Target, a peptidylprolyl isomerase from Bacteroidota: MKKTINTLVLIILISFSSKAQNNYQIKRATTFSEYATNQLELTKADKKFLYDTYLAKFVAQREKIHGKDLSDEEKKQVYKASKNELIKTLNTRFSNEKSRAIMAAVKEIRDK

Starting nanobody (both chains are numbered sequentially): EVQLVESGGGLVQAGGSLRLSCVASGITISGSALAWYRQPPGNERDWVATINDYDTLYADSVKGRFTVSRDNAKNTLYLQMNSLEPEDTATYYCWDFSSGIWGQGTLVTVSS

All structures and binding outcomes described here came from computation, not from experiment.

## Step 1: F97Y

The first swap, F97Y, added a hydroxyl to the binder's Phe97, a CDR3 residue resting against Thr30, Thr31 and Glu34 on a target helix. Predicted binding improved, and this variant became the template, the best design so far, on which further swaps were made. Tyr97 touched the same residues, so the contacts did not explain the gain, though a ring with a polar tip may suit such polar surroundings.

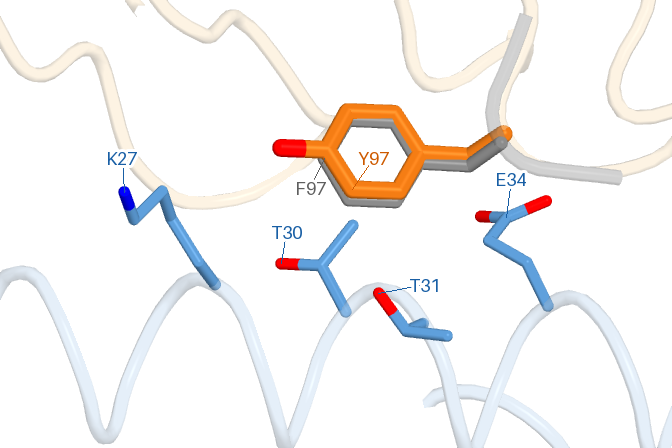
F97Y beside the target's Lys27, Thr30, Thr31 and Glu34, with the old side chain gray, the new one orange and target residues blue. These views use one predicted model apiece and draw its polar contacts as dashes; some don't hold up in repeat predictions, and the text doesn't count them.

## Step 2: Y97Q

Y97Q exchanged the ring lying on the target's Thr30, Thr31 and Glu34 for a flexible amide. Predicted affinity decreased sharply, and Tyr97 stayed. The variant could not be placed reliably on the target. Glutamine can form hydrogen bonds, but it probably could not replace the broad, flat face of the ring.

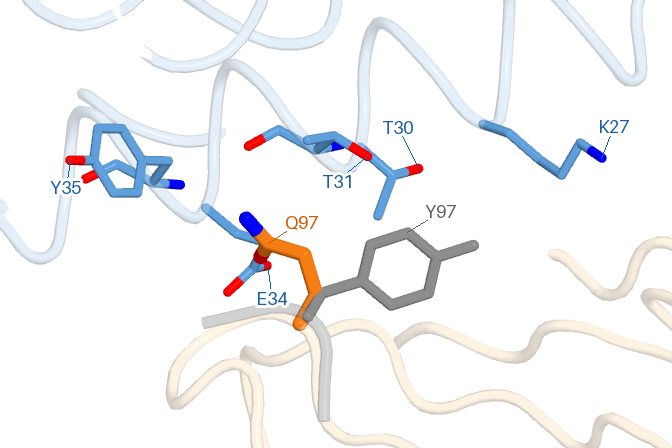
Y97Q laid onto the earlier pose, near the target's Thr30, Thr31, Glu34 and Tyr35.

## Step 3: Y54A

In the binder's CDR2, Tyr54 leaned against the target's Lys48 and Tyr51, and Y54A cut it back to a methyl group. Predicted binding was reduced, so the swap was dropped. Ala54 still reached Tyr51 but lost Lys48. An aromatic ring can cover the hydrocarbon stem of a lysine, which alanine was presumably too short to do.

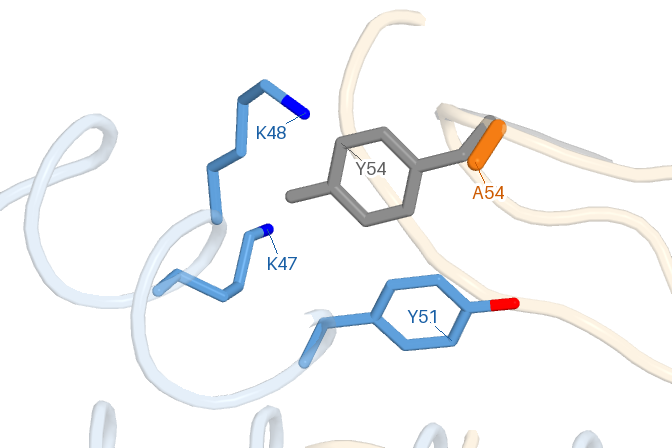
Y54A with the target's Lys47, Lys48 and Tyr51.

## Step 4: Y97R

Y97R put a long, positively charged side chain in place of the tyrosine covering the target's Thr30, Thr31 and Glu34. The result was a large decrease in predicted affinity, and the template was retained. No trustworthy binding arrangement emerged. Although arginine could in principle pair with Glu34, the ring's fit against the helix seemed to matter more.

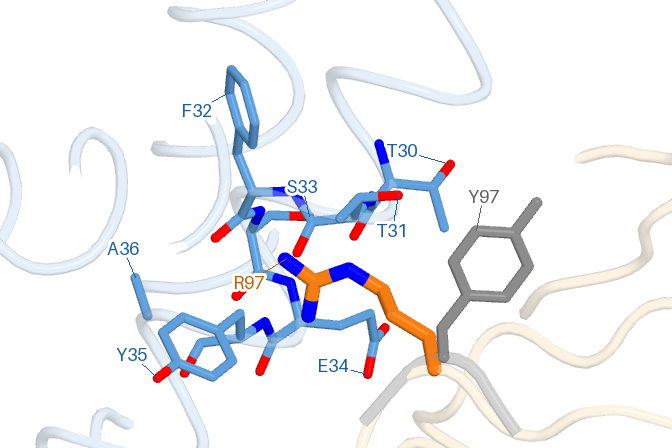
Y97R overlaid on the earlier pose, with the target's helix from Thr30 to Ala36.

## Step 5: G31W

Gly31, in the binder's CDR1, made a backbone hydrogen bond to the target's Lys47. G31W gave it a bulky indole side chain. Predicted binding was essentially unchanged, and the template kept glycine. Trp31 preserved the backbone bond and met the target's Lys44, while the binder's Ser98 gained a contact with Glu34. There appeared to be room here, but touching a flexible lysine may have been worth little.

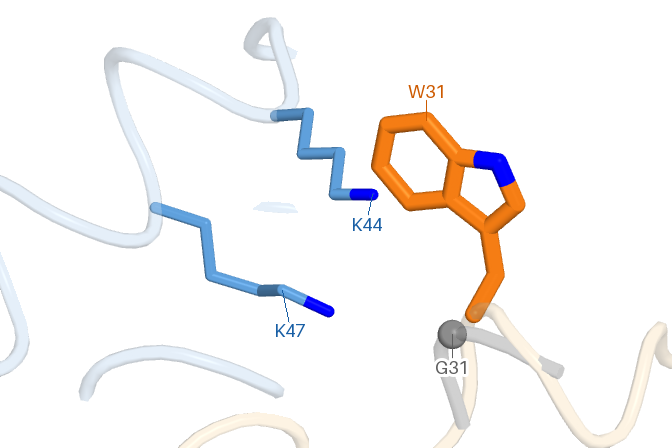
G31W next to the target's Lys44 and Lys47.

## Step 6: D55G

D55G removed the side chain of Asp55 in CDR2, which in the template formed a salt bridge with the target's Lys19 and a hydrogen bond with its Tyr51. Predicted binding was greatly reduced, and Asp55 was kept. The modelled complex became too uncertain to read contacts from. Glycine can make neither side-chain interaction, and it may also have loosened the loop.

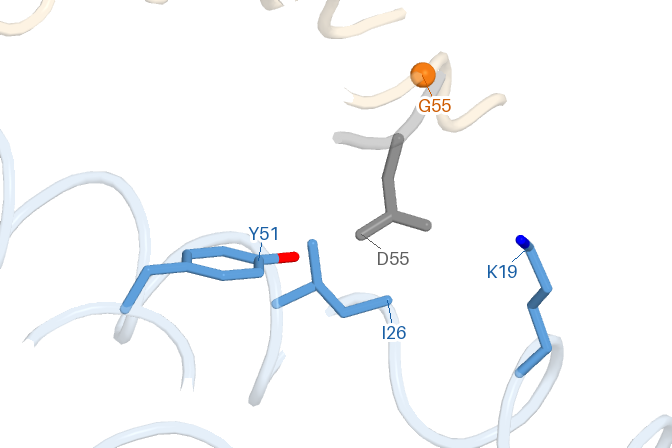
D55G superimposed on the earlier pose, with the target's Lys19, Ile26 and Tyr51.

## Step 7: G100Q

The binder's Gly100, in CDR3, had no consistent contact with the target, and G100Q gave it a polar side chain of medium length. Predicted affinity increased, making the design with F97Y+G100Q the template. Gln100 lay against the target's Tyr35 and Ile109, and nearby Ser98 of the binder picked up contacts with Glu34 and Asn38. The swap probably helped by extending the interface over unused surface.

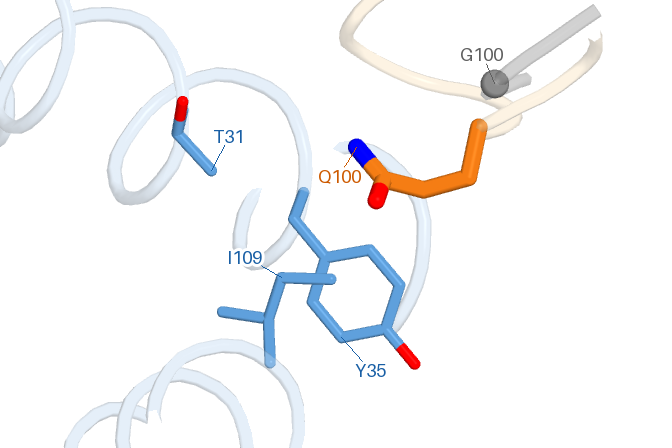
G100Q with the target's Thr31, Tyr35 and Ile109.

## Step 8: D53L

Asp53 in CDR2 formed a salt bridge with the target's Lys47. D53L replaced it with leucine, which is similarly branched but nonpolar. A steep decrease in predicted affinity followed, and the swap was discarded. The variant had no dependable placement on the target. Losing the charge pair may have contributed, as may putting a greasy group beside the target's lysines.

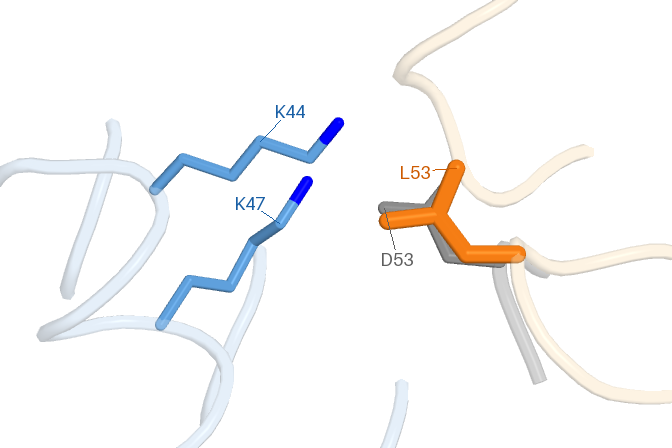
D53L laid onto the earlier pose, near the target's Lys44 and Lys47.

## Step 9: T50S

T50S took a methyl group from Thr50, a CDR2 residue that only grazed the target's Lys27. Predicted binding was strongly reduced, so threonine remained. How the variant would sit on the target was unclear, and so light a contact did not explain the loss. Threonine's branched side chain may have supported the local shape of the binder.

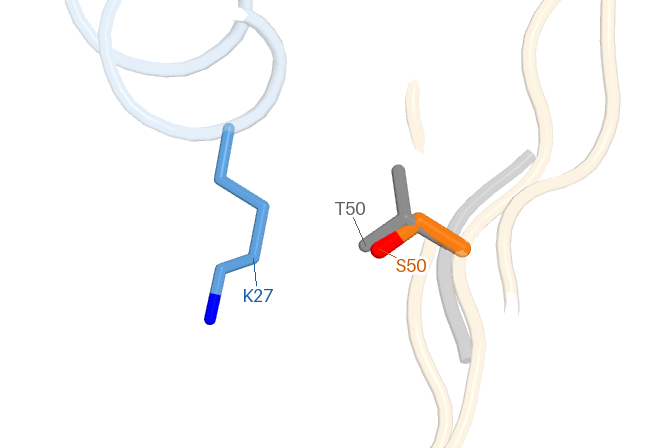
T50S overlaid on the earlier pose, beside the target's Lys27.

## Step 10: L57F

The binder's Leu57, in CDR2, nestled against the target's Asn23 and Ile26. L57F kept the position nonpolar while making it larger and more rigid. Predicted affinity decreased, and the template stood. Phe57 held on to Ile26 but no longer touched Asn23, suggesting that the ring fitted this stretch of helix less comfortably.

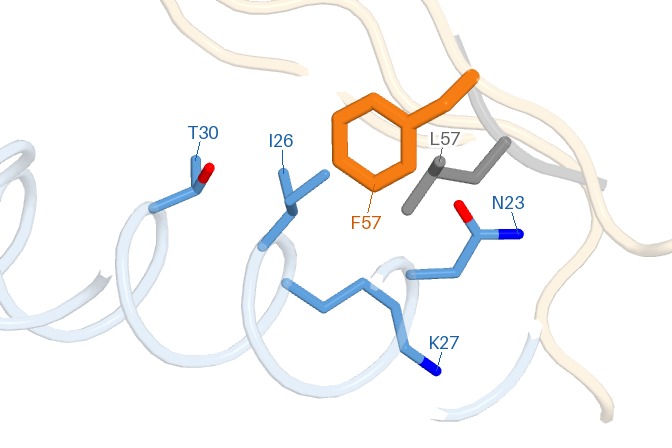
L57F with the target's Asn23, Ile26, Lys27 and Thr30.

## Step 11: Y97F

Y97F restored the starting phenylalanine, removing the hydroxyl from the ring that lay on the target's Thr30, Thr31 and Glu34. Predicted binding was reduced, and Tyr97 was retained. Again the two rings touched the same residues, leaving the cause unclear. The result agreed with step 1 and showed that the modelled preference for tyrosine held with Gln100 present.

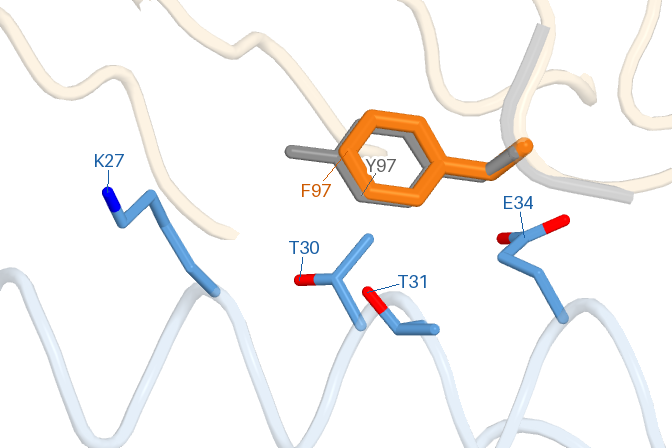
Y97F near the target's Lys27, Thr30, Thr31 and Glu34.

## Step 12: Y54R

With Y54R, arginine replaced the CDR2 ring that contacted the target's Lys48 and Tyr51. Predicted affinity decreased steeply, and the swap was not carried forward. No convincing complex was obtained. Alanine had cost less at this position, so beyond losing the ring, arginine probably added repulsion from the target's Lys47 and Lys48.

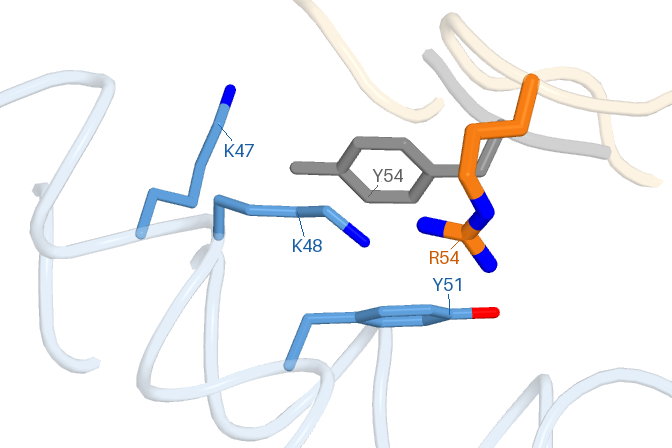
Y54R superimposed on the earlier pose, with the target's Lys47, Lys48 and Tyr51.

## Step 13: L57N

L57N placed a polar amide of roughly leucine's size where the binder met the target's Asn23 and Ile26. This greatly reduced predicted binding, and the template was left as it was. The variant's position on the target was unresolved. Isoleucine's side chain offers no hydrogen-bond partner, so an amide pressed against Ile26 would likely give up water for little return.

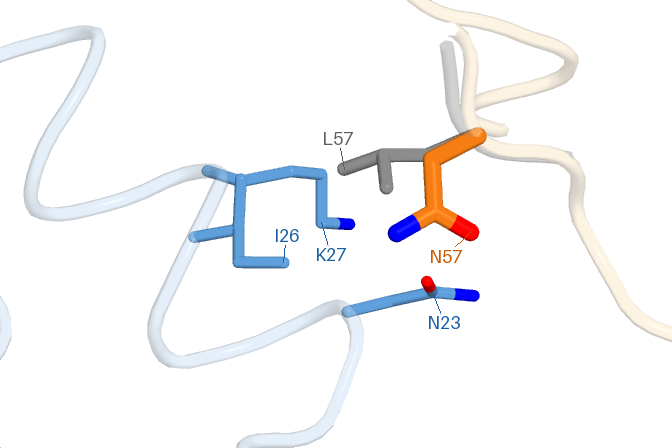
L57N laid onto the earlier pose, near the target's Asn23, Ile26 and Lys27.

## Step 14: A33R

Ala33 in CDR1 set its methyl group against the target's Glu34, and A33R introduced a long, positive side chain there. Predicted affinity decreased by a wide margin, so alanine stayed. The prediction gave no reliable binding geometry. Opposite charges help only if the side chains fit, and where a methyl already reached the target, arginine probably had too little room.

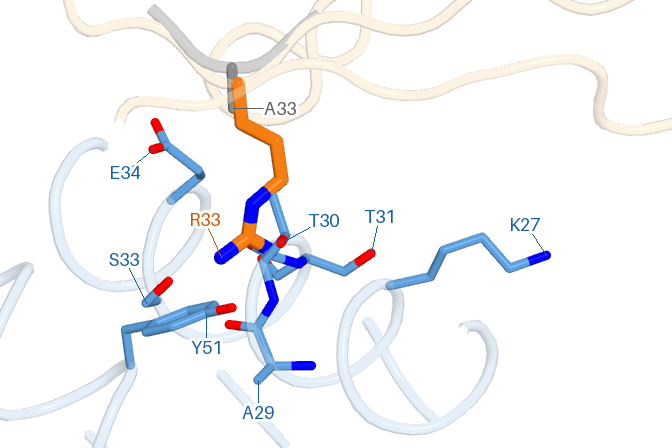
A33R overlaid on the earlier pose, among the target's Lys27, Thr30, Thr31, Glu34 and Tyr51.

## Step 15: Q100R

Q100R lengthened the CDR3 side chain touching the target's Tyr35 and Ile109 and gave it a positive charge. Predicted binding was about the same, and the template kept Gln100. Arg100 contacted the same target residues. Both side chains have a hydrocarbon stem, which may have supplied the useful contact regardless of the charge at the tip.

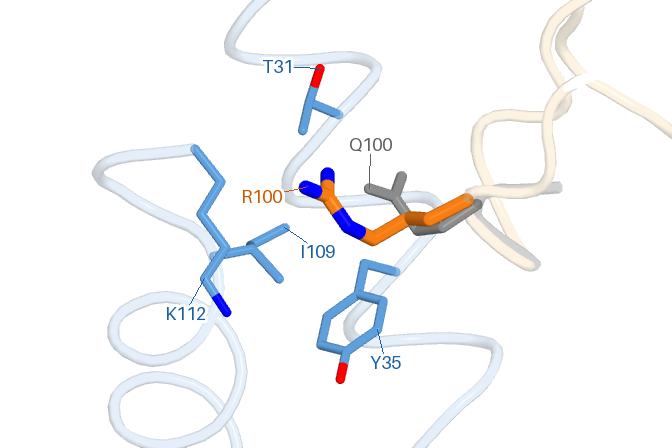
Q100R with the target's Thr31, Tyr35, Ile109 and Lys112.

## Step 16: Y97S

Y97S kept a hydroxyl at binder position 97 but removed the ring spanning the target's Thr30, Thr31 and Glu34. Predicted binding was much reduced, and tyrosine remained. The variant did not settle into a credible complex. A hydroxyl on so short a side chain apparently could not stand in for the aromatic surface.

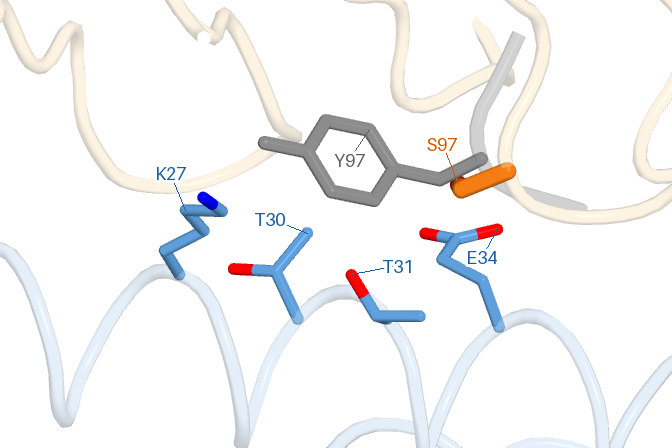
Y97S beside the target's Lys27, Thr30, Thr31 and Glu34.

## Step 17: A33F

A33F put a large, uncharged ring in place of the CDR1 methyl that touched the target's Glu34. There was a large decrease in predicted affinity, and Ala33 was kept. The binder's placement could not be trusted. Since phenylalanine and arginine differ in chemistry but share bulk, crowding was the simplest explanation for both.

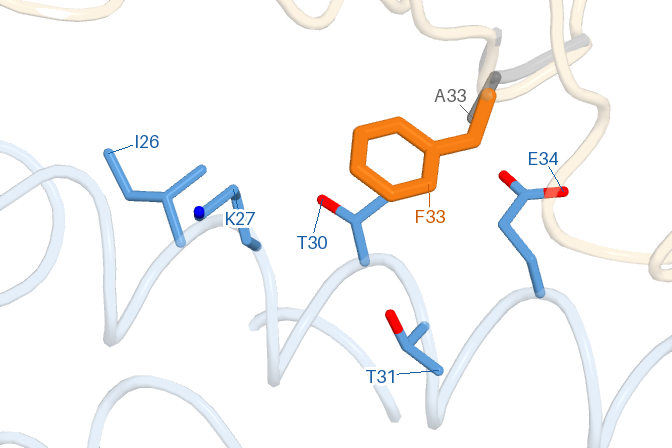
A33F superimposed on the earlier pose, with the target's Ile26, Lys27, Thr30, Thr31 and Glu34.

## Step 18: Y97D

Y97D substituted a short, acidic side chain for the tyrosine on the target's Thr30, Thr31 and Glu34. Predicted affinity decreased sharply, and the template was retained. Asp97 hydrogen-bonded to Thr31 and touched Thr31 and Glu34 but lost Thr30, against which the binder's Asn52 now pressed. The new bond apparently could not offset the missing ring and a negative charge next to Glu34.

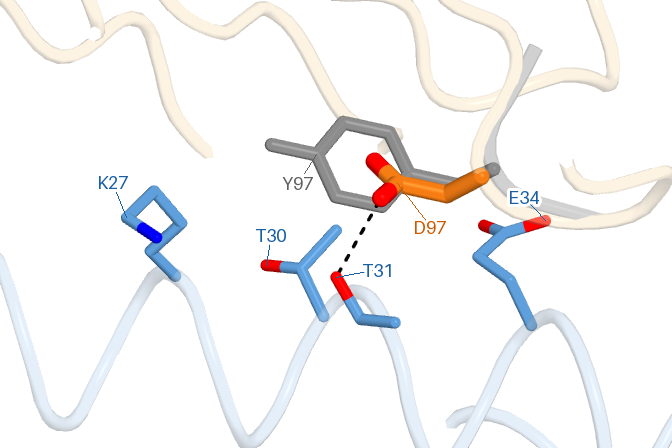
Y97D with the target's Lys27, Thr30, Thr31 and Glu34.

## Step 19: L57A

L57A shortened the CDR2 leucine on the target's Asn23 and Ile26 to a methyl group. Predicted binding improved, and the variant became the template. Ala57 kept both contacts, while the binder's Thr50 now rested on Thr30 and its Asp55 on Ile26. The salt bridge from Asp53 to the target's Lys47 disappeared, as did Ser98's packing against Glu34 and Asn38.

A smaller nonpolar residue may have let CDR2 settle closer to the helix, which would also fit the losses with bulky phenylalanine and polar asparagine. The gain came despite the missing salt bridge, so that bond alone may not explain the result of D53L.

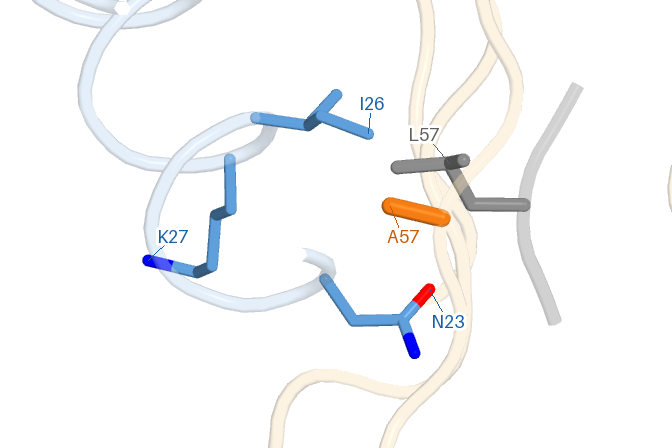
L57A near the target's Asn23, Ile26 and Lys27.

## The resulting design

The best design overall carried L57A+F97Y+G100Q. Its predicted binding was greatly improved over the start, and its interface was modelled with confidence.

Final nanobody: EVQLVESGGGLVQAGGSLRLSCVASGITISGSALAWYRQPPGNERDWVATINDYDTAYADSVKGRFTVSRDNAKNTLYLQMNSLEPEDTATYYCWDYSSQIWGQGTLVTVSS

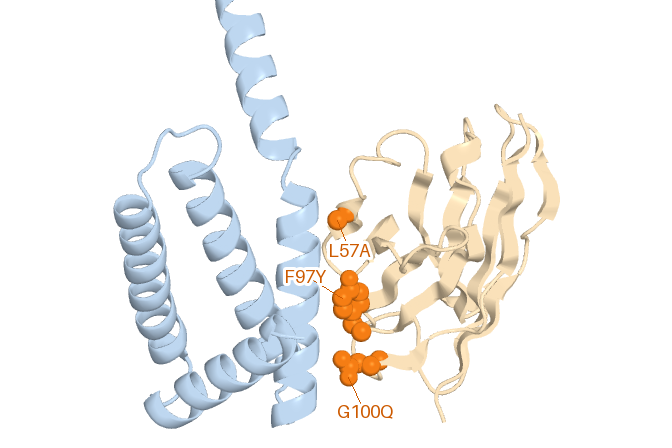
The whole final complex, with the target pale blue, the binder pale orange and the side chains that differ from the start as orange spheres.

## What this target wants

The predictions favor a binder that lies closely along the target's helical surface from Asn23 to Asn38 and also reaches Lys47, Lys48 and Tyr51. Aromatic rings suit binder positions 97 and 54: preferably tyrosine at 97, over the target's Thr30, Thr31 and Glu34, and tyrosine at 54, against Lys48 and Tyr51. Small nonpolar side chains suit 33, facing Glu34, and 57, facing Asn23 and Ile26. At 100, glutamine or arginine can reach the target's Tyr35.

They also favor keeping the binder's Asp55, which hydrogen-bonds to Tyr51, along with Asp53 and Thr50, although each was tested against only one alternative. The final model also had the binder's framework Trp47 against Asn23 and Lys27, and hydrogen bonds from Asn52 to Thr30, Ser98 to Asn38, Tyr58 to Asn23 and Gly31 to Lys47, the latter two through backbone atoms. Of these positions only 31 was varied, and it accepted tryptophan without benefit.

The predictions argue against losing the ring at 97 or 54, adding bulk at 33, and using a large or polar residue at 57. They also disfavor positive charge at 54 and a greasy side chain at 53, both near the target's lysines.